# Design review: a minibinder against an HhH-GPD domain-containing protein

The surface this binder covers on its target, an HhH-GPD domain-containing protein, is a patch of helices and loops where lysines lie among aromatic and polar side chains.

Target sequence: MIKPMVDHLMVQQQIKAPYKKWKHMVAVMCLNLTYRKHVKIILPKLFSRYPSPEAYLRGRLKTQQEMLKPLGMWEVRSRRIRKMTEQYLTWNKKEASDLHGIGKYGSDSYQIFFFNNIPPNVQDKELRKYIDKLVG

Starting binder, 82 residues: GSLSDAEPADLEEIIDKMNILKADNIPKNAKIIKALEKKAAKKYGHSPEYKIQMKNYRKVKKKAAKKAAAKKSGKKSSKKKN

Predicted complex (target, then binder):
Amino acid sequence: MIKPMVDHLMVQQQIKAPYKKWKHMVAVMCLNLTYRKHVKIILPKLFSRYPSPEAYLRGRLKTQQEMLKPLGMWEVRSRRIRKMTEQYLTWNKKEASDLHGIGKYGSDSYQIFFFNNIPPNVQDKELRKYIDKLVG
Amino acid sequence: GSLSDAEPADLEEIIDKMNILKADNIPKNAKIIKALEKKAAKKYGHSPEYKIQMKNYRKVKKKAAKKAAAKKSGKKSSKKKN
Repeated sequence: MIKPMVDHLMVQQQIKAPYKKWKHMVAVMCLNLTYRKHVKIILPKLFSRYPSPEAYLRGRLKTQQEMLKPLGMWEVRSRRIRKMTEQYLTWNKKEASDLHGIGKYGSDSYQIFFFNNIPPNVQDKELRKYIDKLVG
Repeated sequence: GSLSDAEPADLEEIIDKMNILKADNIPKNAKIIKALEKKAAKKYGHSPEYKIQMKNYRKVKKKAAKKAAAKKSGKKSSKKKN
């Protein structure tokens, strides 16, 4: 029955309300060029400190950079997350690739996780494993 | 007070549906959006989270909204109809 492959997506699957869509996009951006185990440790702390997009934008950039240091590339990563978060406030929630720093993986995972929609040409192996579980 | 974990998810889902429908800017959706707004206001209208999400929703752009609004006003200066 179950699939251990769900572990690979657990960072996104364990995100708590409210603002799950925003937190999902942050997780996607943090998973870029880093190990999931590090993101898994850092994200709960980040979201405890910044529980909403508005709280994140009111926060100090330097503090956010420090929290992201274990993931590497914290200066670039923090600026991209902040820019995405600014756009998120007025985003129409349709296409995630409208958000800065979100590409096909983020757009595909958004459709799958939040709309149960299977986009065409999903390339990510873990998303494909997840889809297989959904359809059985 | 504050929303429970389930209440913020429910409110966020309602507002997100409104965002999508607003962006599509299809005339039939106006009635649906109004029903969703009424539902959100009735269930969550006094919560701080409702106020925040509605403020953001009002800033969401309609893709064809300006064209539709201009058409609804009857005309641009180039048209002469009653």

The patch includes target residues A17 to K21, E54, Y88 to K94, and F115. All structures and binding outcomes here are model predictions, and experiments might show something different. Each variant is built on the baseline, the best design so far, and compared with it. The first baseline is the starting design, which has no reliable placement on the target.

## 1. A9I and E12S

A9I with E12S is flagged for a predicted loss of affinity. The replacements add hydrophobic bulk and remove a negative charge in binder helix 1. Neither design docks convincingly, so contacts cannot explain the loss.

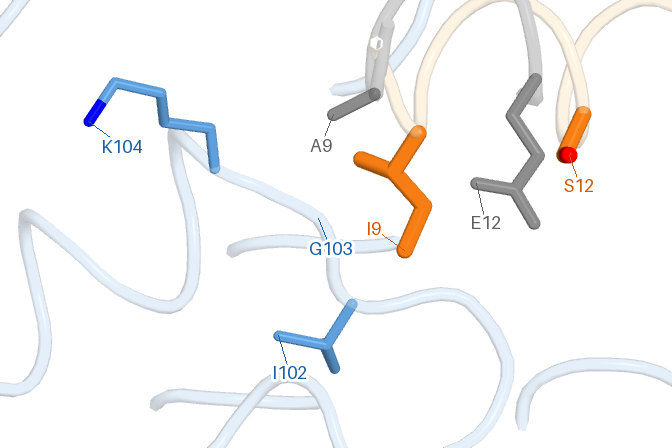
Binder replacements A9I and E12S near target I102, G103 and K104, with the old binder overlaid on the new pose, old side chains gray, new ones orange and target residues blue. Here and below, any dashes link polar atoms that lie close in one sampled model; a bond that most other predictions lack is treated as absent in the text.

## 2. N19D and I20Y

N19D with I20Y is likely a setback for predicted binding. Helix 1 gains an acid beside a large aromatic ring, but the binder's position stays uncertain, and the two effects cannot be separated.

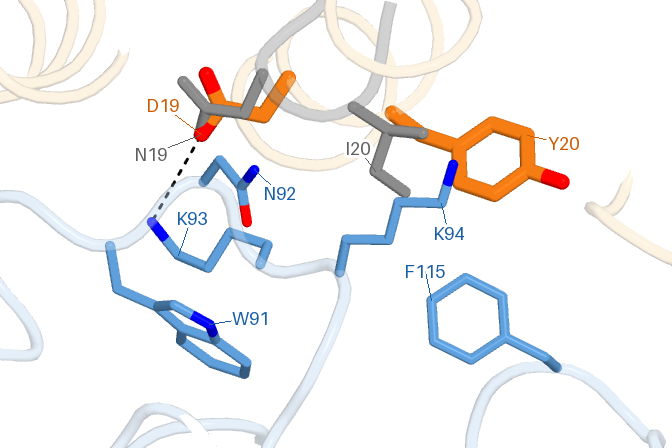
N19D and I20Y with target W91, N92, K93, K94 and F115.

## 3. I20K

Modelled binding by the I20K variant trails that of the baseline. A branched hydrocarbon in helix 1 becomes a flexible, positively charged chain. This suggests a preference for isoleucine, though no dependable contacts show why.

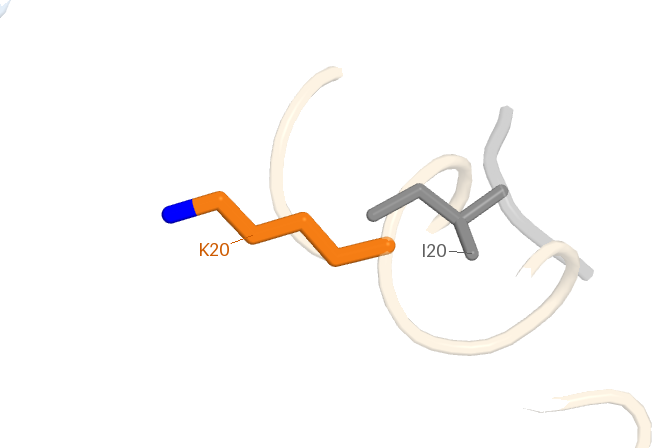
I20K, with the old binder overlaid on the new pose and no target residue close enough to draw.

## 4. E12M and D24Y

Against the baseline, the variant with E12M and D24Y ranks lower for predicted binding. Two acids in helix 1 give way to more hydrophobic side chains without producing a defined interface.

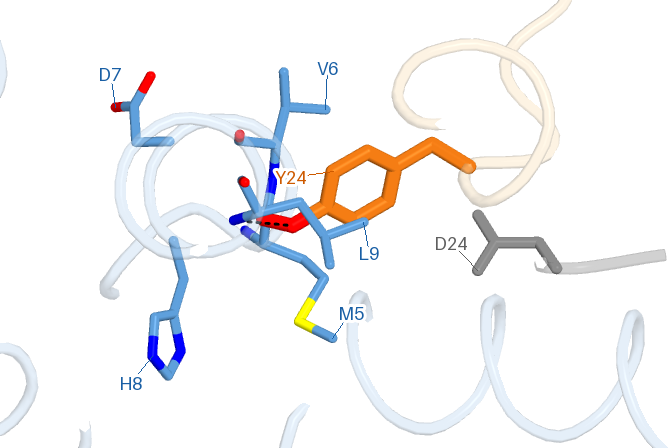
D24Y near target M5 to L9, with the old binder overlaid on the new pose.

## 5. D24N and N56D

The prediction flags D24N with N56D as a possible affinity loss. The pair moves a negative charge from helix 1 to helix 3 with little change in size. Docking remains unresolved, leaving the cause open.

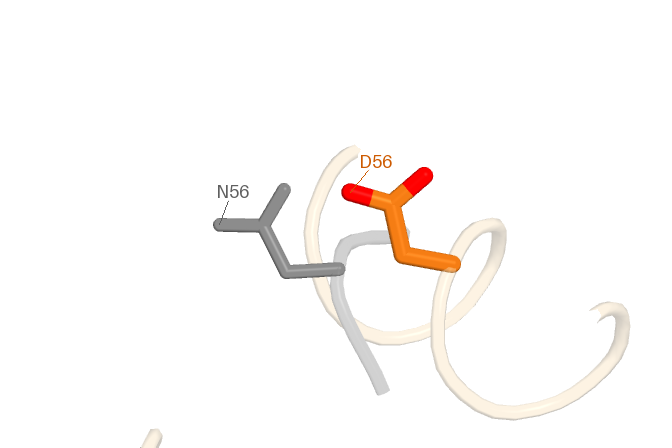
N56D, with the old binder superposed on the new pose and no target residue in drawing range.

## 6. E49I and K59S

E49I with K59S is expected to set binding back. Helix 3 trades an acid for a hydrophobe and a long basic chain for a short hydroxyl. There is no trustworthy interface to interpret.

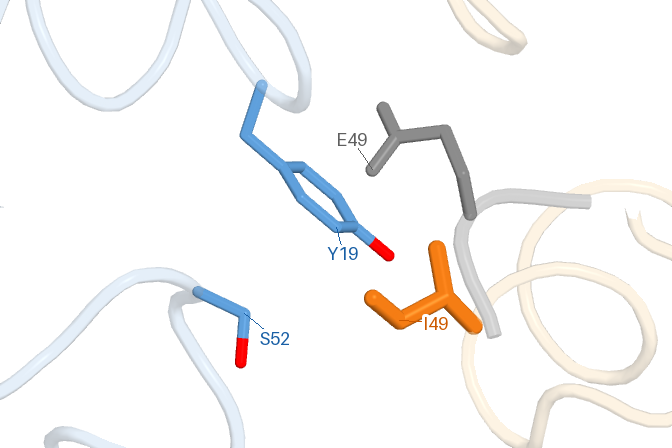
E49I near target Y19 and S52, with the old binder overlaid on the new pose.

## 7. I20T

Computed binding by the I20T variant falls behind the baseline's. Threonine keeps isoleucine's branching but is smaller and polar, so branching alone seems insufficient at this helix 1 position. The pose is too uncertain to say more.

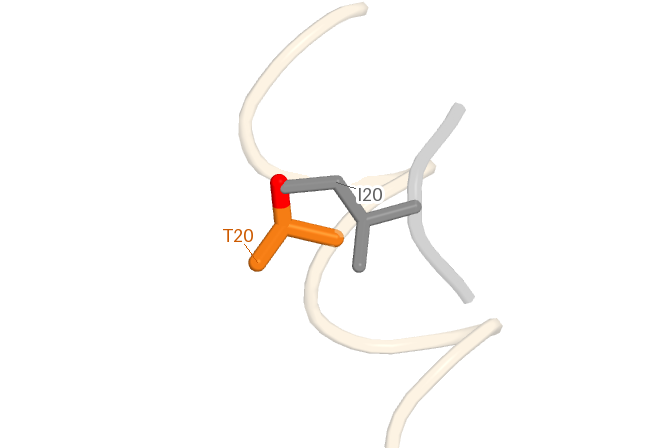
I20T, with the old binder superposed on the new pose and no target residue near enough to show.

## 8. D5L

Benchmarked against the baseline, D5L ranks lower for predicted binding. Leucine removes an acid early in helix 1, and no settled pose explains the effect. The starting design remains the baseline.

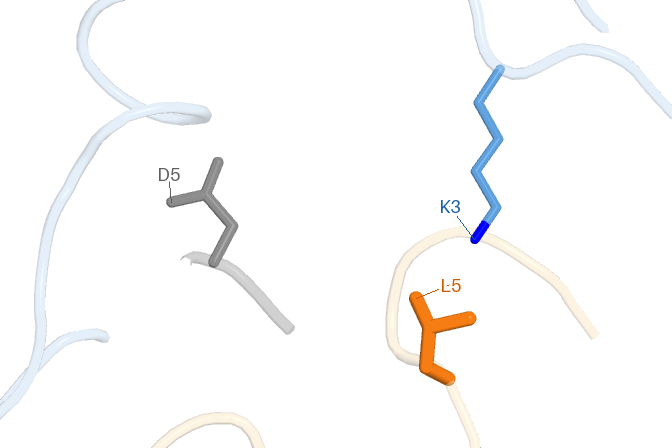
D5L near target K3, with the old binder overlaid on the new pose.

## 9. I15V and N19A

I15V with N19A is flagged for a large predicted gain in affinity. The binder now takes a well-defined pose, with its A19 resting against target loop residue N92, while its V15 makes no consistent target contact.

Alanine is small and favors helices, so it plausibly lets helix 1 lie close to the loop. Valine could contribute indirectly, and neither replacement is tested alone. Both carry forward into the new baseline.

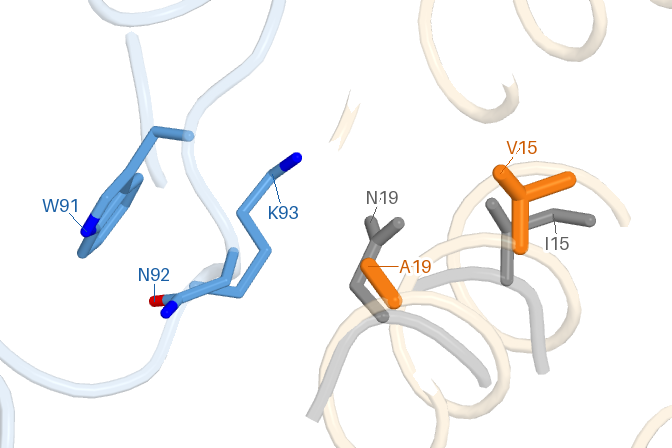
I15V and N19A with target W91, N92 and K93.

## 10. E13W and N56F

E13W with N56F is likely a major setback for predicted binding. In the baseline, binder E13 in helix 1 only grazes target K21, whereas binder N56 in helix 3 hydrogen-bonds to target E54 and lies against L89.

With the two aromatic replacements, the pose becomes unreliable. Phenylalanine cannot keep that hydrogen bond, which is one plausible cause, although the bulky tryptophan may also matter.

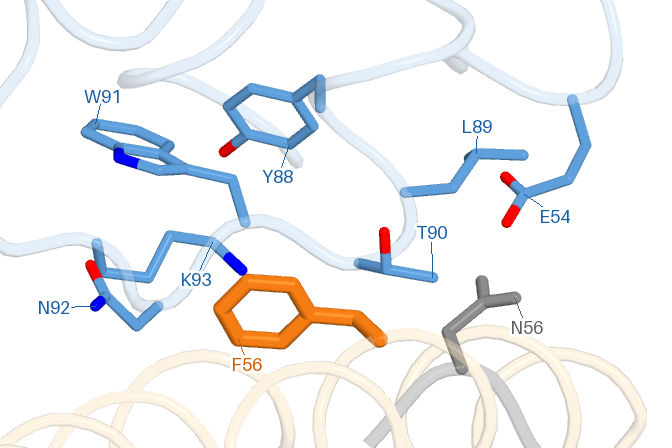
N56F overlaid on the earlier design's pose, with target E54 and Y88 to K93.

## 11. E12I and A19Q

Predicted binding with E12I and A19Q falls far below that of the baseline. Before the change, binder E12 rests against target Y19 and hydrogen-bonds to its backbone, and binder A19 meets target N92. Afterwards, no dependable placement remains.

Isoleucine's side chain cannot form the bond, and glutamine may crowd the loop. Either could unseat helix 1.

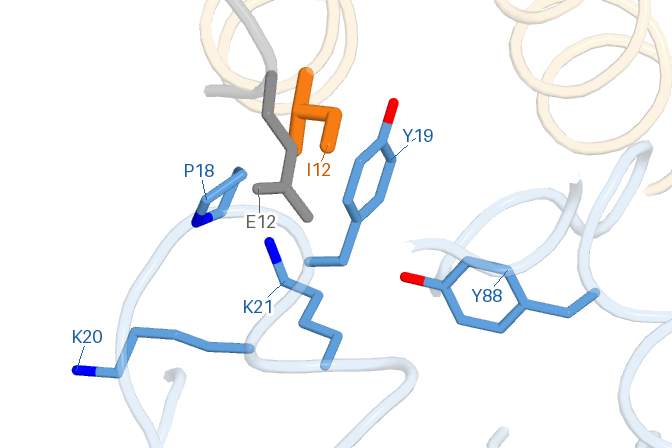
E12I overlaid on the earlier design's pose, with target P18 to K21 and Y88.

## 12. A9Q and I20S

Compared with the baseline, the variant with A9Q and I20S ranks lower for computed binding. Binder A9 brushes target A17 and P18, while Q9 finds no steady partner. Binder I20 lies across target K93, K94 and F115, while S20 keeps only K94, adding a hydrogen bond to it.

Elsewhere, binder E49 gains a hydrogen bond to target Y19, and binder P8 loses contact with target P18. The new bonds apparently do not repay the lost nonpolar packing, though the cost cannot be assigned to one replacement.

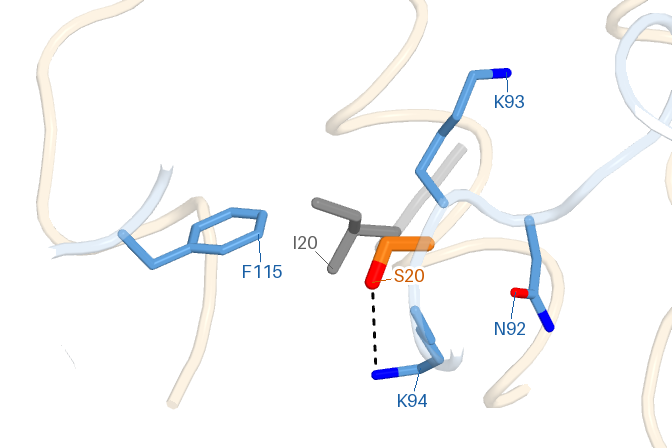
I20S with target N92, K93, K94 and F115.

## 13. E12Q

E12Q is flagged for a large predicted loss of affinity. Binder E12 holds target Y19 through packing and a hydrogen bond to its backbone, and with glutamine the binder no longer docks reliably.

The two side chains are similar in size, so this single replacement points to the carboxylate. It may be a better acceptor for the backbone bond, and its charge may suit the neighboring target lysines K20 and K21.

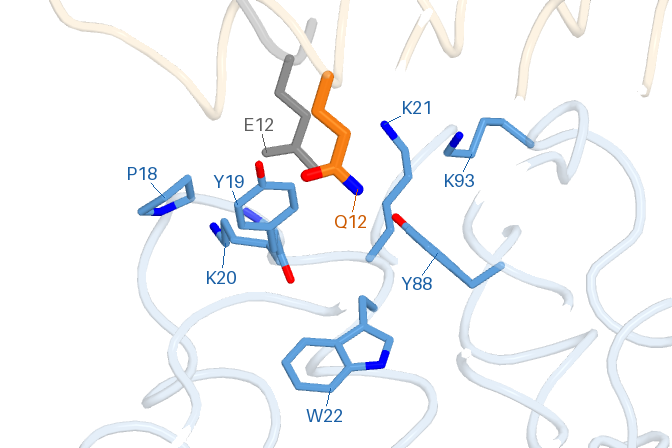
E12Q overlaid on the earlier design's pose, with target P18 to W22, Y88 and K93.

## 14. A23S

A23S is likely a setback for modelled binding. Serine keeps alanine's contact from helix 1 to target N92 and adds a hydrogen bond there. Binder E12 also gains a bond to the backbone of target K20, and binder D16 meets target K21.

However, binder P8 parts from target P18, and binder N56 from target L89. The hydroxyl may shift the binder enough that lost packing outweighs the added polar contacts.

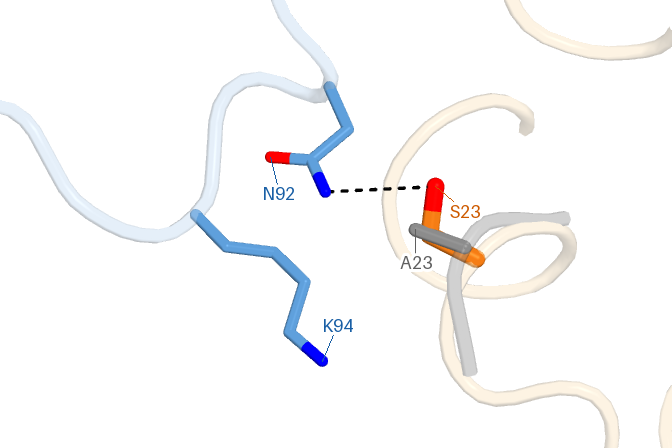
A23S with target N92 and K94.

## 15. I20Q and A23S

Computed binding with I20Q and A23S trails the baseline's by a wide margin. Binder I20 covers target K93, K94 and F115, and binder A23 touches target N92, but making both polar leaves no credible pose.

The loss exceeds that of A23S alone, suggesting that glutamine at position 20 adds harm, at least in this combination.

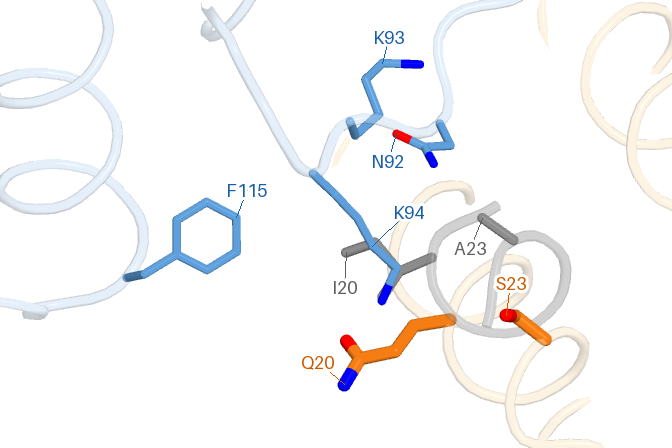
I20Q and A23S overlaid on the earlier design's pose, with target N92, K93, K94 and F115.

## 16. P8V

Benchmarked against the baseline, P8V ranks far higher for predicted binding. Binder P8 touches only target P18, whereas valine reaches both P18 and Y19. Binder D5 also comes to rest on target P18, and binder K63 in helix 3 gains a hydrogen bond to target T90.

Valine's branched hydrocarbon probably fits the two rings better. It also restores the backbone NH that proline lacks, which may steady helix 1. P8V joins the baseline.

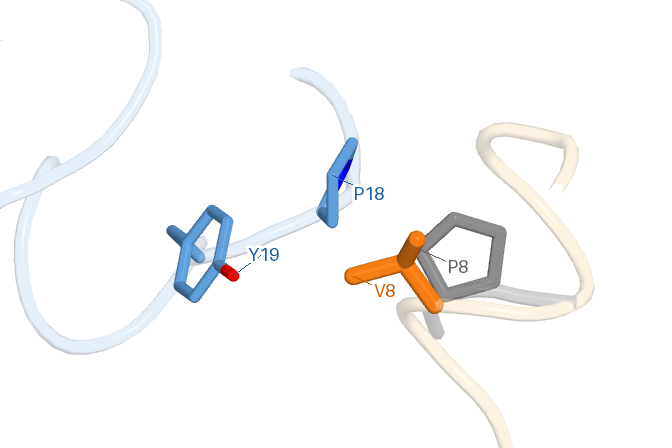
P8V with target P18 and Y19.

## 17. D5M

D5M is likely a wash for predicted affinity. Methionine lies against target P18 as aspartate does, while the hydrogen bond from binder K63 to target T90 disappears. Extra hydrophobic surface here seems to bring no net benefit, and the baseline keeps D5.

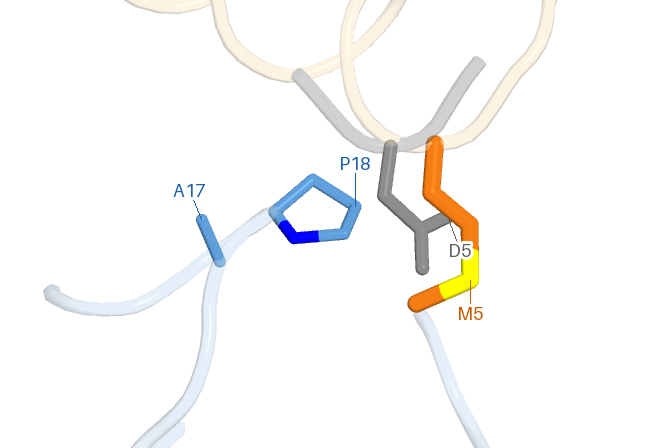
D5M with target A17 and P18.

## The resulting design

The best design carries P8V, I15V and N19A. It has a confidently modelled interface and ranks far above the start for predicted binding.

Final sequence: GSLSDAEVADLEEIVDKMAILKADNIPKNAKIIKALEKKAAKKYGHSPEYKIQMKNYRKVKKKAAKKAAAKKSGKKSSKKKN

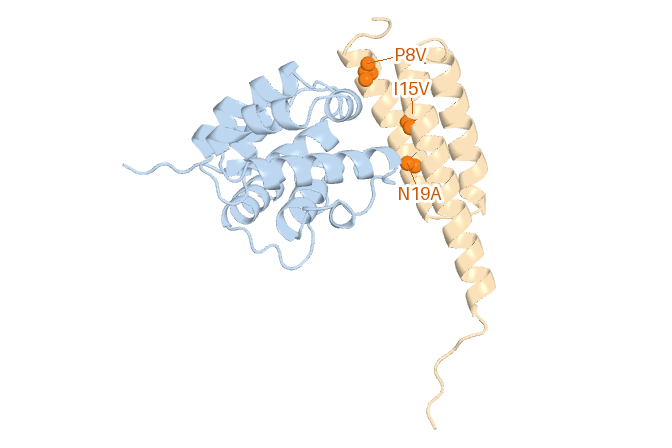
The whole final complex, with the target pale blue, the binder pale orange and side chains that differ from the start as orange spheres.

## What this target wants from a binder

The predictions favor a helix 1 that spans two target loops. At target P18 and Y19, they prefer valine over proline at binder position 8 and glutamate over glutamine at 12, each supported by a single replacement. Binder D5 and A9 also lie against target P18.

At the other loop, they favor small alanines at binder positions 19 and 23 against target N92, though the evidence for 19 comes only from paired replacements. Binder position 20 suits isoleucine, probably because it covers target F115 and the hydrocarbon stems of K93 and K94. Acids complement the lysine charges in the final model, where binder D16 forms salt bridges with target K21 and K93, and binder D24 with target K94.

Helix 3 supplies the rest. Binder I52 meets target E54, and binder N56 hydrogen-bonds to that residue while touching target L89. Binder K59, V60 and K63 gather around target T90. None of these positions is tested alone.

The predictions argue against removing the carboxylate at binder position 12 or placing polar side chains at 20 and 23. More tentatively, they disfavor bulk at 19 and the aromatic pair at 13 and 56. They favor preserving close packing over adding hydrogen bonds at its expense.